# Reading a nanobody interface, side chain by side chain

Our target is N-(5'-phosphoribosyl)anthranilate isomerase from Acidobacteriota, possibly just one domain of it: MTWIKICGTTNVSDALTAVDAGADAVGFVFFEGSPRKVNKETARDIVSQLPDHVEKVGVFVNPEQGQVVDTVNEVRLTATQCRLQRPANGPAEGERFYQPIRILVPLSVPLLLQDENRLRGLIADFSRVADEANRPGRPKKSNQLDTFLLDSGTPQEPGGTGKKFDWQRIAPLVQIMNKSVKVVIAGGLTPDNIAEAMRILRPWGVDVASGVEVEPGKKDPGKVRVNSSICCGLTQAGPRRYFSLAV

Our starting binder is a nanobody, numbered sequentially along its chain: QVQLVESGGGLVQAGGSLRLSCAASGSISFSNYMGWYRQAPGKERELVAAIDYNYETNYADSVKGRFTISRDNAKNTVYLQMNSLKPEDTAVYYCNFVNIIYGSGTVKKYNYWGKGTPVTVSS

The two are predicted to dock like this:
């Protein structure tokens, strides 16, 4: 089953719609200039109404010092997706999350595709990671960075462009990453194209925002349900059991 | 433990070029930042250029358009191509490598520095 994140959640109704449709995670945007930005109080109110099994992801771009840890702890987020242009803007030495959290490490596909040396370097890095993970007799390590999000963000448009990237060109990197880490595909995914992205890349998860909206920051419940149905492989007989119970 | 080995400094005439290299070895996390700082005599150390694991770059205004930072992850090496050098670029250049680790709920930030490589630009 593909892990499903619905990002850019701005109200409790949309968050519950995503969860009821089978989303494994909902995302909240905390950076300047996003039409989907929410404040910590709104996000905490939404989070308090969501089931414990659903991940709550905070999305940050060039945060202020202290902002990531404070927001995670105040909102009770379970994960972060943080893009930094300056390392000084990230969490500081000694800051403490209220619990261990999942780190979704963003990778800009447009930047990687600009230079074959960049792409080749990451393939080599993840080949080494895969070799270490598959060495006989090694115990599994539960606290390592294991989740990477490939998106269409650039320094000029760090929140993402809403456009899909060239899945075929990035497929060799995703193939090697899949041997040892969880890969989430984001950027321009819609109900019309998500099955093809999943076929080409075979990701661990998908992240959808604008592709299931009526307008920025407001989800279309029908698109959310169709997106989840496609991701869950409803080419098999019948709907998923908990969707049946929701009726 | 990360060890940094810098090379490529030296004496050059104004208008000339140099390429600095810094090879990192040891325990290297994926989520790292590499950069170059410089310190002229009597001045504070300043950022020249930085590059992250995602190849996003940041340059000091004084070097934009003249200097280019790059990284080769297969070699764990960061480079600084310095073109159109000016006497005011004269300084000791320091390689910097920053790892940030979140896995246990406490943030660990490991900040490594090279020994520095002198660059002198004669007029």
């Amino acid at each position: 089953m593909t892990w499903i994140k619905i990002c850019g959640t701005t109200n409790v109704s949309d968050a519950l719609t995503a969860v009821d449709a089978g989303a494994d995670a909902v995302g909240f945007v905390f950076f300047e200039g996003s039409p989907r930005k929410v404040n910590k109080e709104t996000a905490r109110d939404i989070v308090s109404q969501l089931p414990d099994h659903v991940e709550k992801v905070g999305v940050f771009v060039n945060p202020e010092q202290g902002q990531v840890v404070d927001t995670v702890n105040e909102v009770r987020l379970t994960a972060t997706q943080c893009r930094l242009q300056r390392p000084a803007n990230g969490p500081a030495e000694g800051e403490r999350f209220y619990q261990p959290i999942r780190i979704l490490v963003p990778l800009s596909v447009p930047l990687l595709l600009q230079d074959e040396n960049r792409l080749r370097g990451l393939i080599a890095d993840f080949s080494r990671v895969a070799d270490e993970a598959n060495r006989p007799g090694r115990p599994k390590k539960s606290n390592q960075l294991d989740t990477f999000l490939l998106d269409s963000g650039t320094p000029q448009e760090p929140g993402g462009t809403g456009k899909k990237f060239d899945w075929q060109r990035i497929a060799p990197l995703v193939q090697i990453m899949n041997k040892s880490v969880k890969v989430v595909i984001a950027g321009g995914l819609t109900p019309d194209n998500i099955a093809e992205a999943m076929r080409i890349l075979r990701p661990w998860g998908v992240d959808v925002a604008s592709g299931v909206e009526v307008e920025p920051g407001k989800k279309d419940p029908g698109k959310v349900r169709v997106n989840s149905s496609i991701c869950c492989g409803l080419t098999q007989a019948g709907p998923r059991r908990y969707f049946s119970l929701a009726v | 433990q990360v060890q940094l080995v810098e090379s490529g400094g030296g004496l050059v005439q104004a208008g000339g070029s140099l390429r600095l290299s810094c090879a990192a070895s040891g325990s290297i996390s994926f989520s790292n930042y590499m950069g170059w700082y410089r310190q002229a005599p009597g001045k504070e150390r300043e950022l020249v250029a930085a590059i992250d694991y995602n190849y996003e770059t940041n340059y000091a205004d004084s070097v934009k358009g003249r200097f280019t930072i790059s990284r080769d992850n297969a070699k764990n090496t960061v480079y600084l191509q310095m073109n159109s050098l000016k006497p005011e670029d004269t300084a000791v250049y320091y390689c910097n490598f920053v790892n940030i680790i979140y896995g246990s709920g406490t943030v660990k930030k490991y900040n490594y520095w090279g020994k520095g490589t002198p660059v002198t630009v004669s007029s």

The nanobody's CDR1 and CDR2 lie against a largely hydrophobic patch that includes the target's Val105, Leu107, Leu112, Leu122 and Phe126. CDR3 runs along a target loop from Pro91 to Phe97. Every structure and every effect on binding you will meet comes from computation, not experiment. Each mutant carries changes to the binder and is compared with the parent, our best design at that point.

## 1. Tyr55Asn and Gly103Ala

We begin with Tyr55 in CDR2, which rests on the target's Leu112 and Arg118, and Gly103 in CDR3, which grazes its Pro100 and Asn143. The predicted effect is strongly negative. No reliable binding pose emerges, so we have no new contacts to inspect. Losing the ring may remove an important support, though the alanine could also be responsible.

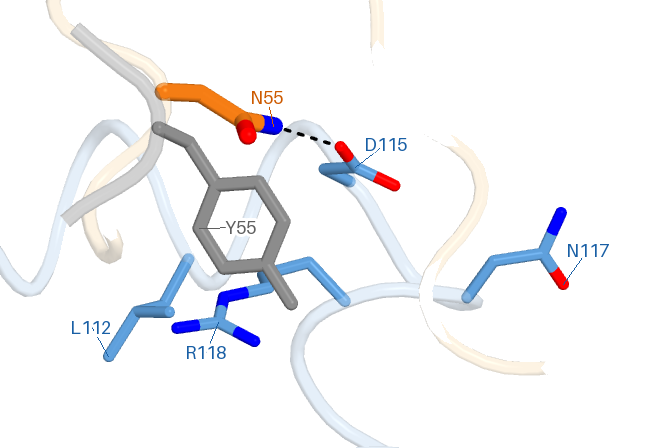
Tyr55Asn near target Leu112 and Arg118, with the old side chain gray, the new one orange and target residues blue. In every panel, a dashed line is a polar contact in that particular model; only those that persist from model to model count as bonds in the text.

## 2. Ser31Asp and Lys108Arg

Ser31 in CDR1 only brushes the target's Leu145, as Lys108 in CDR3 does its Glu93. This mutant underperforms in silico. Asp31 now lies against Leu145, Arg108 finds no lasting partner, and the binder's Tyr102 leaves target Pro91 and Phe97. A carboxylate beside a leucine is a plausible cost, but we cannot separate the two changes.

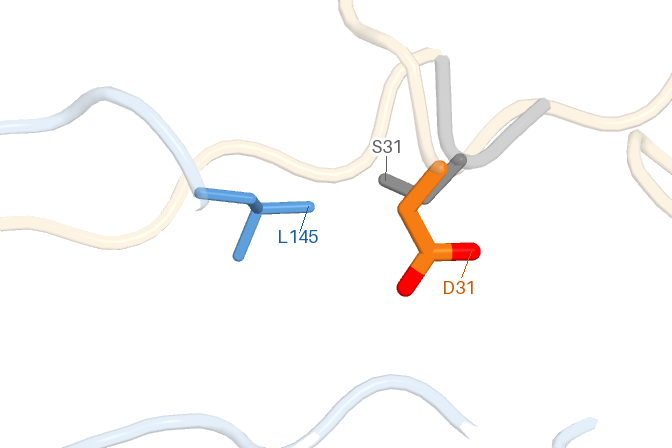
Ser31Asp beside target Leu145.

## 3. Gly105Glu

Gly105 in CDR3 makes a backbone-to-backbone hydrogen bond with the target's Phe97. The calculation disfavors glutamate here. It forms a salt bridge with target Arg96, but the backbone bond disappears, and the binder's Val107 trades target Ala92 and Glu95 for Phe97. In this parent, the charge pair apparently does not repay the rearrangement.

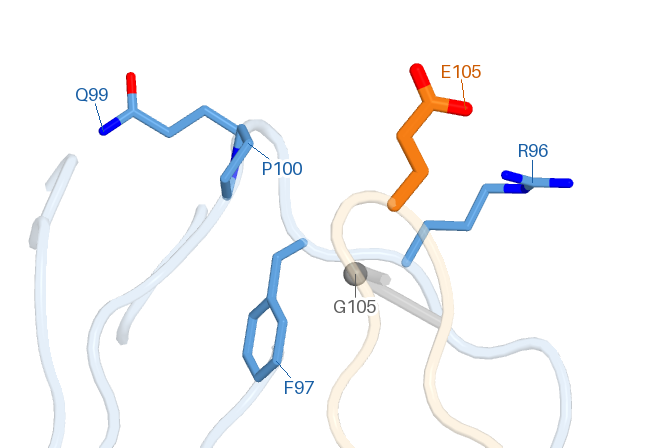
Gly105Glu with target Arg96, Phe97, Gln99 and Pro100.

## 4. Glu56Asp and Gly103Ser

Glu56 in CDR2 forms a salt bridge with the target's Arg83 and touches its Leu111 and Pro155, while Gly103 sits at the margin. The predicted effect is neutral, and we keep the parent. The shorter Asp56 retains only Leu111, and Ser103 skims target Ser142. So the salt bridge may matter little, and position 103 need not be glycine.

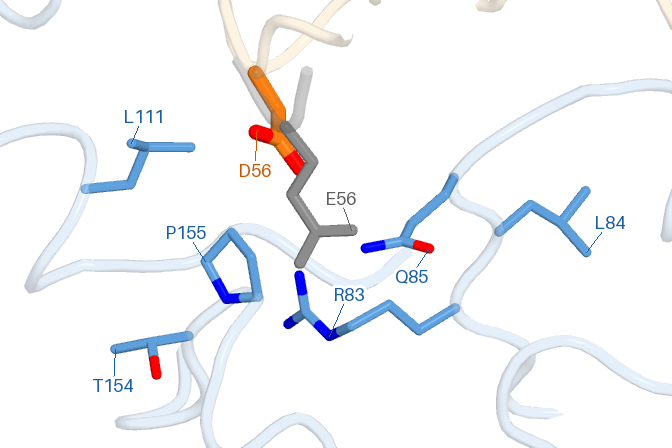
Glu56Asp near target Arg83, Leu111 and Pro155.

## 5. Tyr33Asn and Gly103Arg

Tyr33 in CDR1 leans on the target's Leu84 and Pro87, and its change comes with a long, charged replacement for the marginal Gly103. In silico, the mutant underperforms badly. Neither new side chain holds a contact, the binder shifts, and its Phe30 and Tyr53 lose target Leu122 and Leu107, respectively. The missing ring, the bulky arginine or both may unseat it.

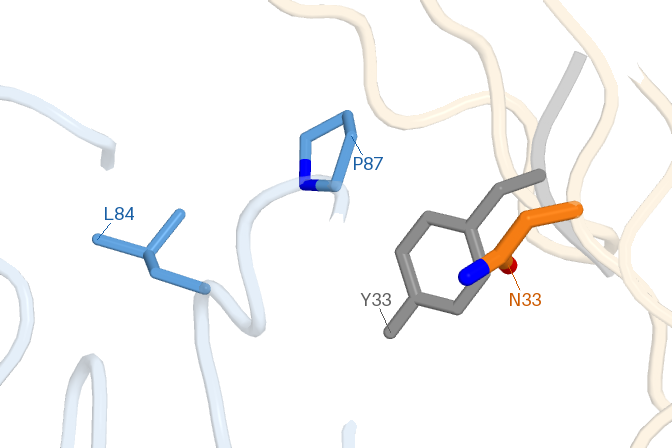
Tyr33Asn with target Leu84 and Pro87.

## 6. Asn54Gln

Asn54 in CDR2 touches the target's Leu107 and Ser108, hydrogen bonding to the serine's backbone. The calculation has no real preference, so the parent stays. Glutamine keeps that bond and the Leu107 contact, suggesting that either amide will serve. Notice that the binder's Glu56 again loses its bridge to target Arg83, with no evident net cost.

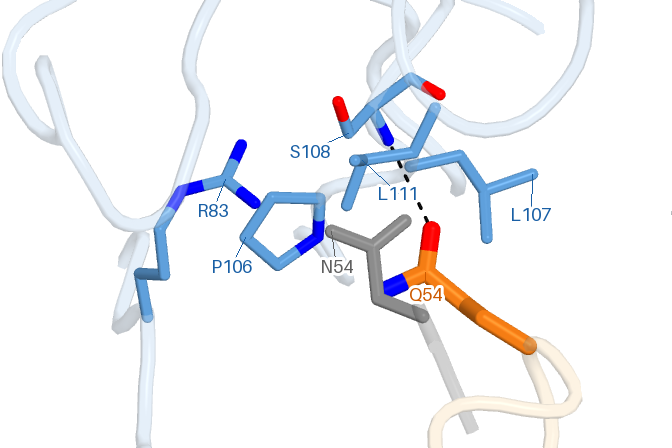
Asn54Gln beside target Leu107 and Ser108.

## 7. Tyr33Met and Tyr53Lys

Now consider two rings: Tyr33, on the target's Leu84 and Pro87, and Tyr53 in CDR2, on its Val105 and Leu107. The predicted effect is negative. Met33 keeps only Pro87. Lys53 reaches both old partners, but the binder's Phe30 loses target Leu122 and Phe148. Flexible chains may support this surface less well than flat rings, and lysine brings charge to a greasy spot.

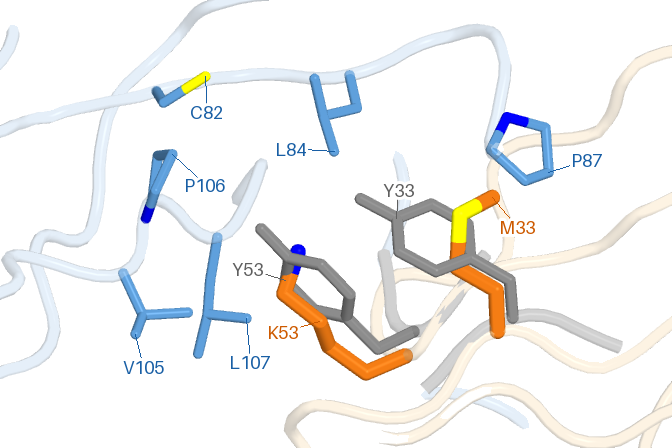
Tyr53Lys and Tyr33Met with target Leu84, Pro87, Val105 and Leu107.

## 8. Ser31Asp and Gly105Glu

Here two earlier changes meet, at the serine that brushes target Leu145 and the glycine bonded to target Phe97. The pair is disfavored by the calculation. This time Glu105 bridges to target Arg96, keeps the backbone bond and touches target Gln99 and Pro100. However, Asp31 again sits on Leu145, and the binder's Tyr102 again loses target Pro91 and Phe97. That repeated pattern casts suspicion on the aspartate.

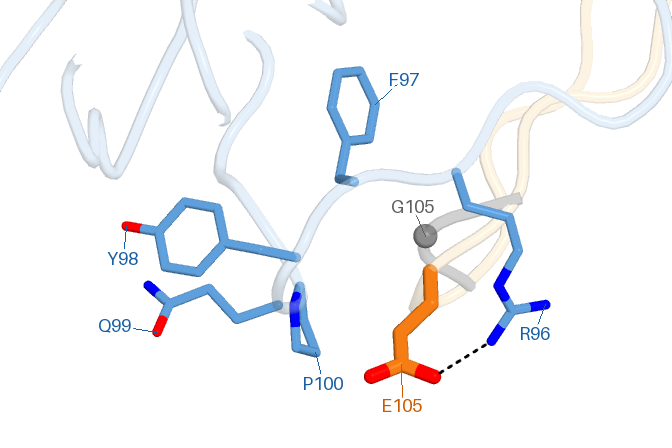
Gly105Glu along the target stretch from Arg96 to Pro100.

## 9. Lys109Arg

Lys109 in CDR3 hydrogen bonds through its backbone to the target's Glu93. The arginine mutant outperforms the parent in silico and takes its place. Arg109 keeps that bond, lies against target Ala92 and Glu93, and adds hydrogen bonds to the backbone of target Pro87, Asn89 and Pro91. The charge is unchanged, so the likely advantage is the guanidinium group, which can reach several carbonyls at once.

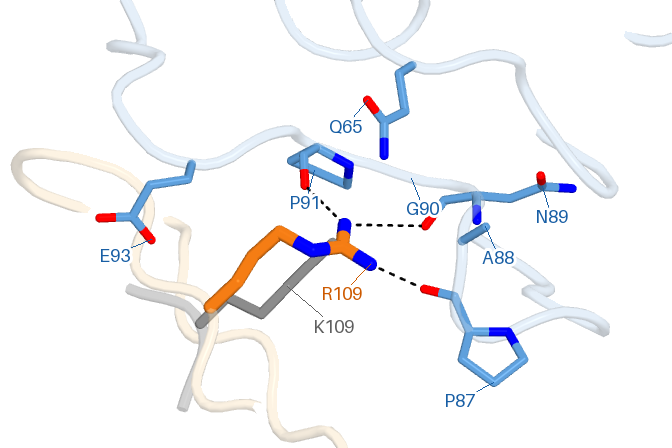
Lys109Arg with target Pro87, Asn89, Pro91 and Glu93.

## 10. Ser31Ile and Tyr55Trp

We return to Ser31, just within reach of target Leu145, and Tyr55, on target Leu112 and Arg118. The predicted effect is positive, and both changes carry forward. Ile31 nestles against target Val105 and Leu145, Trp55 adds target Leu122, and the binder's Phe30 gains target Val105 and Leu107. Fuller coverage of the hydrophobic patch probably explains the gain, though we cannot divide the credit.

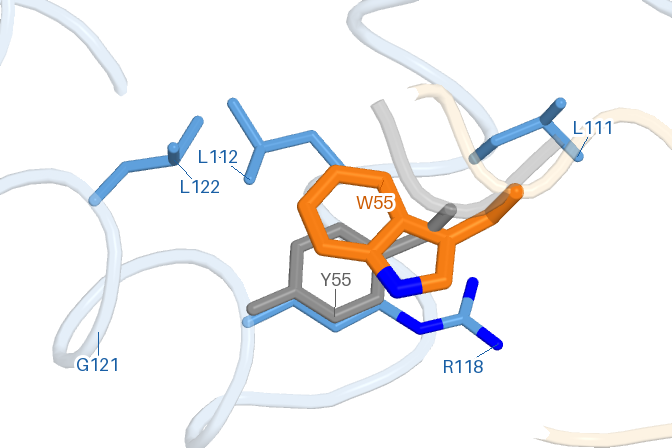
Tyr55Trp among target Leu112, Arg118 and Leu122.

## 11. Thr57Asp and Asn96Asp

Thr57 in CDR2 hardly meets the target's Leu84 and Pro155, and Asn96, at the base of CDR3, just grazes its Pro87. The calculation strongly disfavors this mutant. Neither aspartate makes a stable target contact, and the contacts do not explain so large a drop. Unpaired charges near the interface are one possibility.

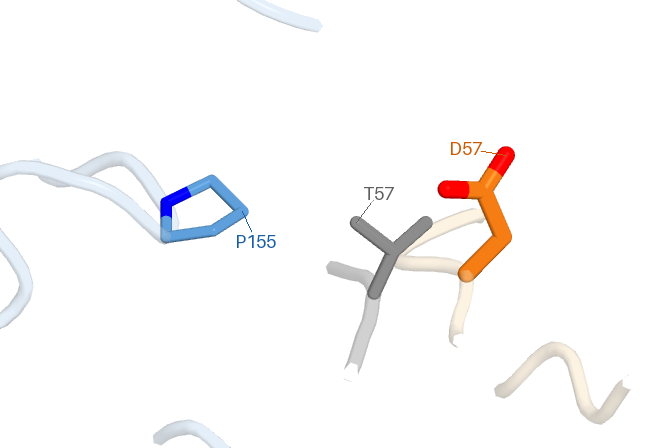
Thr57Asp near target Pro155.

## 12. Asn54Tyr and Tyr102Thr

Asn54 bonds to the backbone of target Ser108, while Tyr102 in CDR3 now covers target Phe97, Ile103 and Leu145. This combination underperforms by a wide margin in silico. Tyr54 touches target Leu107 and Leu122 but gives up the hydrogen bond, and Thr102 keeps only Ile103. The binder's Phe30 also loses target Val105 and Leu107. We may have crowded one site while hollowing out another.

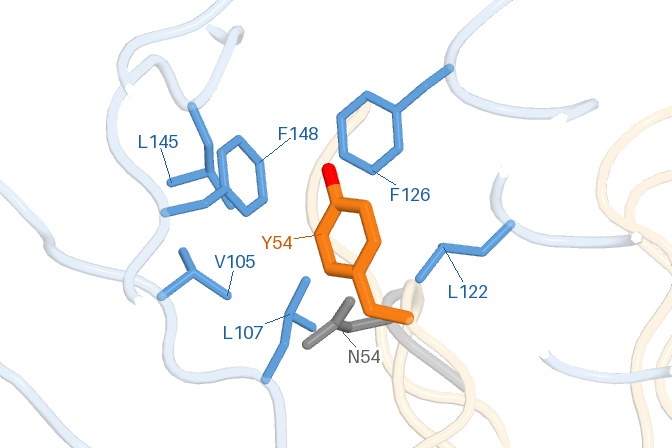
Asn54Tyr near target Leu107 and Leu122, with the old binder laid onto the new pose.

## 13. Tyr53Trp

In this parent, Tyr53 rests on the target's Val105 and Leu107 and hydrogen bonds to the backbone of its Pro106. For tryptophan, the predicted effect is negative. It keeps Val105 and the hydrogen bond but loses Leu107. The larger ring seems to fit less well, so shape probably matters here as well as hydrophobicity.

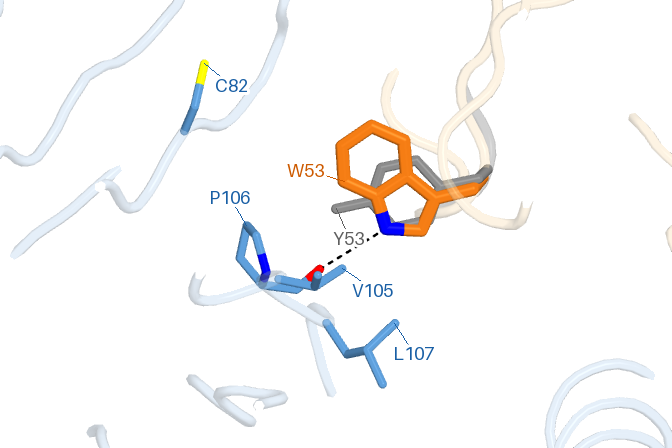
Tyr53Trp with target Val105, Pro106 and Leu107.

## 14. Asp52Ile and Trp55Glu

Asp52 in CDR2 lightly touches the target's Leu84, and Trp55 spans its Leu112, Arg118 and Leu122. The mutant is heavily disfavored by the calculation. Ile52 meets target Gln85, and Glu55 forms a salt bridge with Arg118 but loses Leu122. The binder also moves, pulling its Phe30 off target Val105, Leu107 and Phe126. Whichever change drives that movement, the new charge pair seems a poor trade for the lost packing.

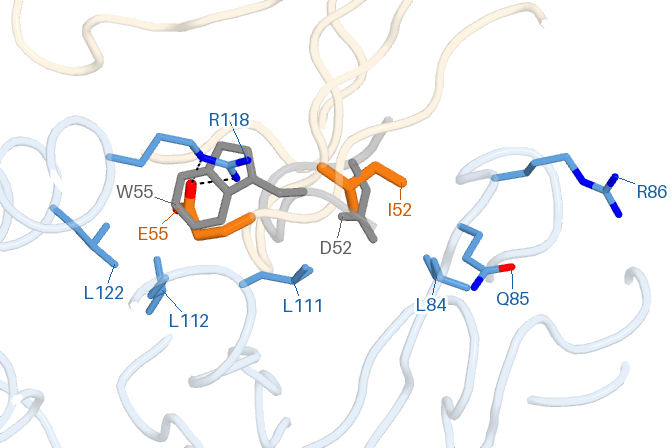
Trp55Glu and Asp52Ile with target Leu84, Gln85, Leu112, Arg118 and Leu122.

## 15. Ile31Ala

Ile31 sits against the target's Val105 and Leu145. With alanine, the design underperforms in silico. The methyl group misses Val105 and scarcely reaches Leu145. Because this change comes alone, it is good evidence that isoleucine's nonpolar bulk contributes to predicted binding.

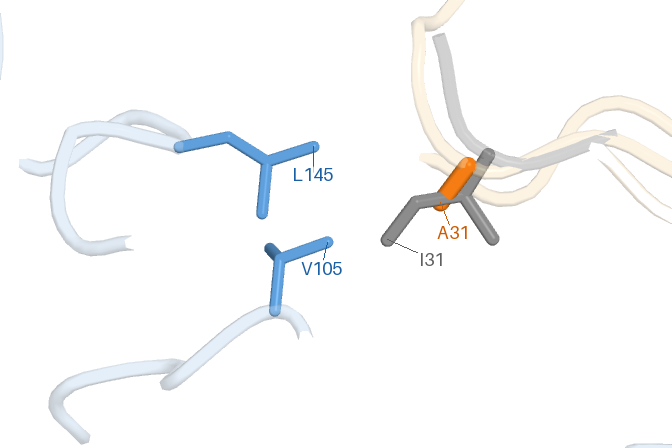
Ile31Ala beside target Val105 and Leu145.

## 16. Tyr33Phe and Gly105Glu

Tyr33 now touches the target's Gln85 and Pro87, and Gly105 still bonds to the backbone of its Phe97. The calculation favors this mutant, which becomes the parent. Phe33 lies along target Leu84, Gln85, Arg86 and Pro87, perhaps settling more closely without the hydroxyl. Glu105 keeps the backbone bond, bridges to target Arg96 and touches target Gln99 and Pro100. Since Gly105Glu alone was disfavored in an earlier parent, either Phe33 carries the gain or the glutamate's value depends on its context.

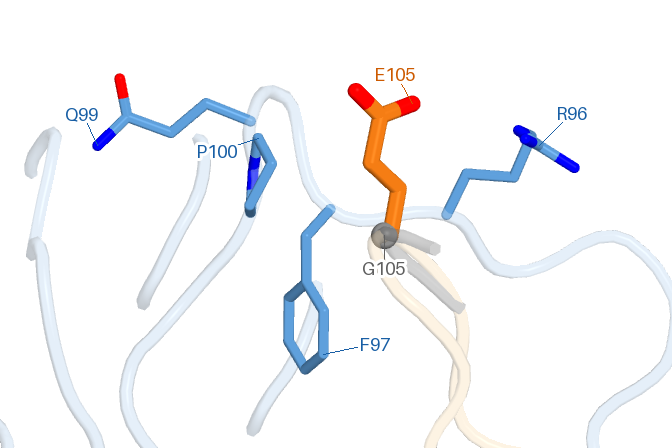
Gly105Glu beside target Arg96, Phe97, Gln99 and Pro100.

## What this target wants

Our best design carries Ser31Ile, Tyr33Phe, Tyr55Trp, Gly105Glu and Lys109Arg: QVQLVESGGGLVQAGGSLRLSCAASGSISFINFMGWYRQAPGKERELVAAIDYNWETNYADSVKGRFTISRDNAKNTVYLQMNSLKPEDTAVYYCNFVNIIYGSETVKRYNYWGKGTPVTVSS

It far outperforms the starting nanobody in silico, and its interface is predicted with confidence.

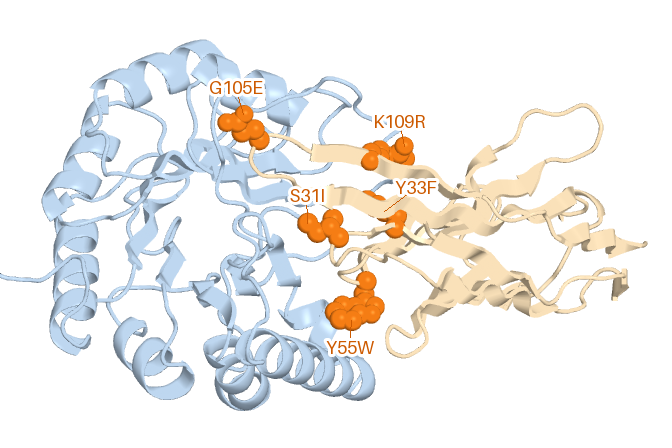
The whole final complex, with the target pale blue, the binder pale orange and side chains that differ from the start as orange spheres.

Above all, the predictions favor well-fitted nonpolar side chains on the target's hydrophobic patch. The binder's Phe30, never itself changed, sits at the center, touching target Val105, Leu107, Leu122, Phe126 and Phe148. Around it, they favor isoleucine at binder position 31, tyrosine at 53, an amide at 54 and a large aromatic at 55. A ring at 33 covers the target loop from Leu84 to Pro87.

In CDR3, the favored design keeps Tyr102 on target Phe97, Ile103 and Leu145, and preserves the backbone bond from position 105 to target Phe97, with glutamate there a conditional choice. Arginine is preferred at 109, although in the final model it only rests on target Ala88, so its earlier hydrogen bonds are an uncertain explanation.

The calculations argue against shrinking Ile31, enlarging Tyr53, swapping interface rings for small or charged side chains, and adding charges that have no partner. Even a salt bridge is no guarantee of better predicted binding when the packing around it is lost.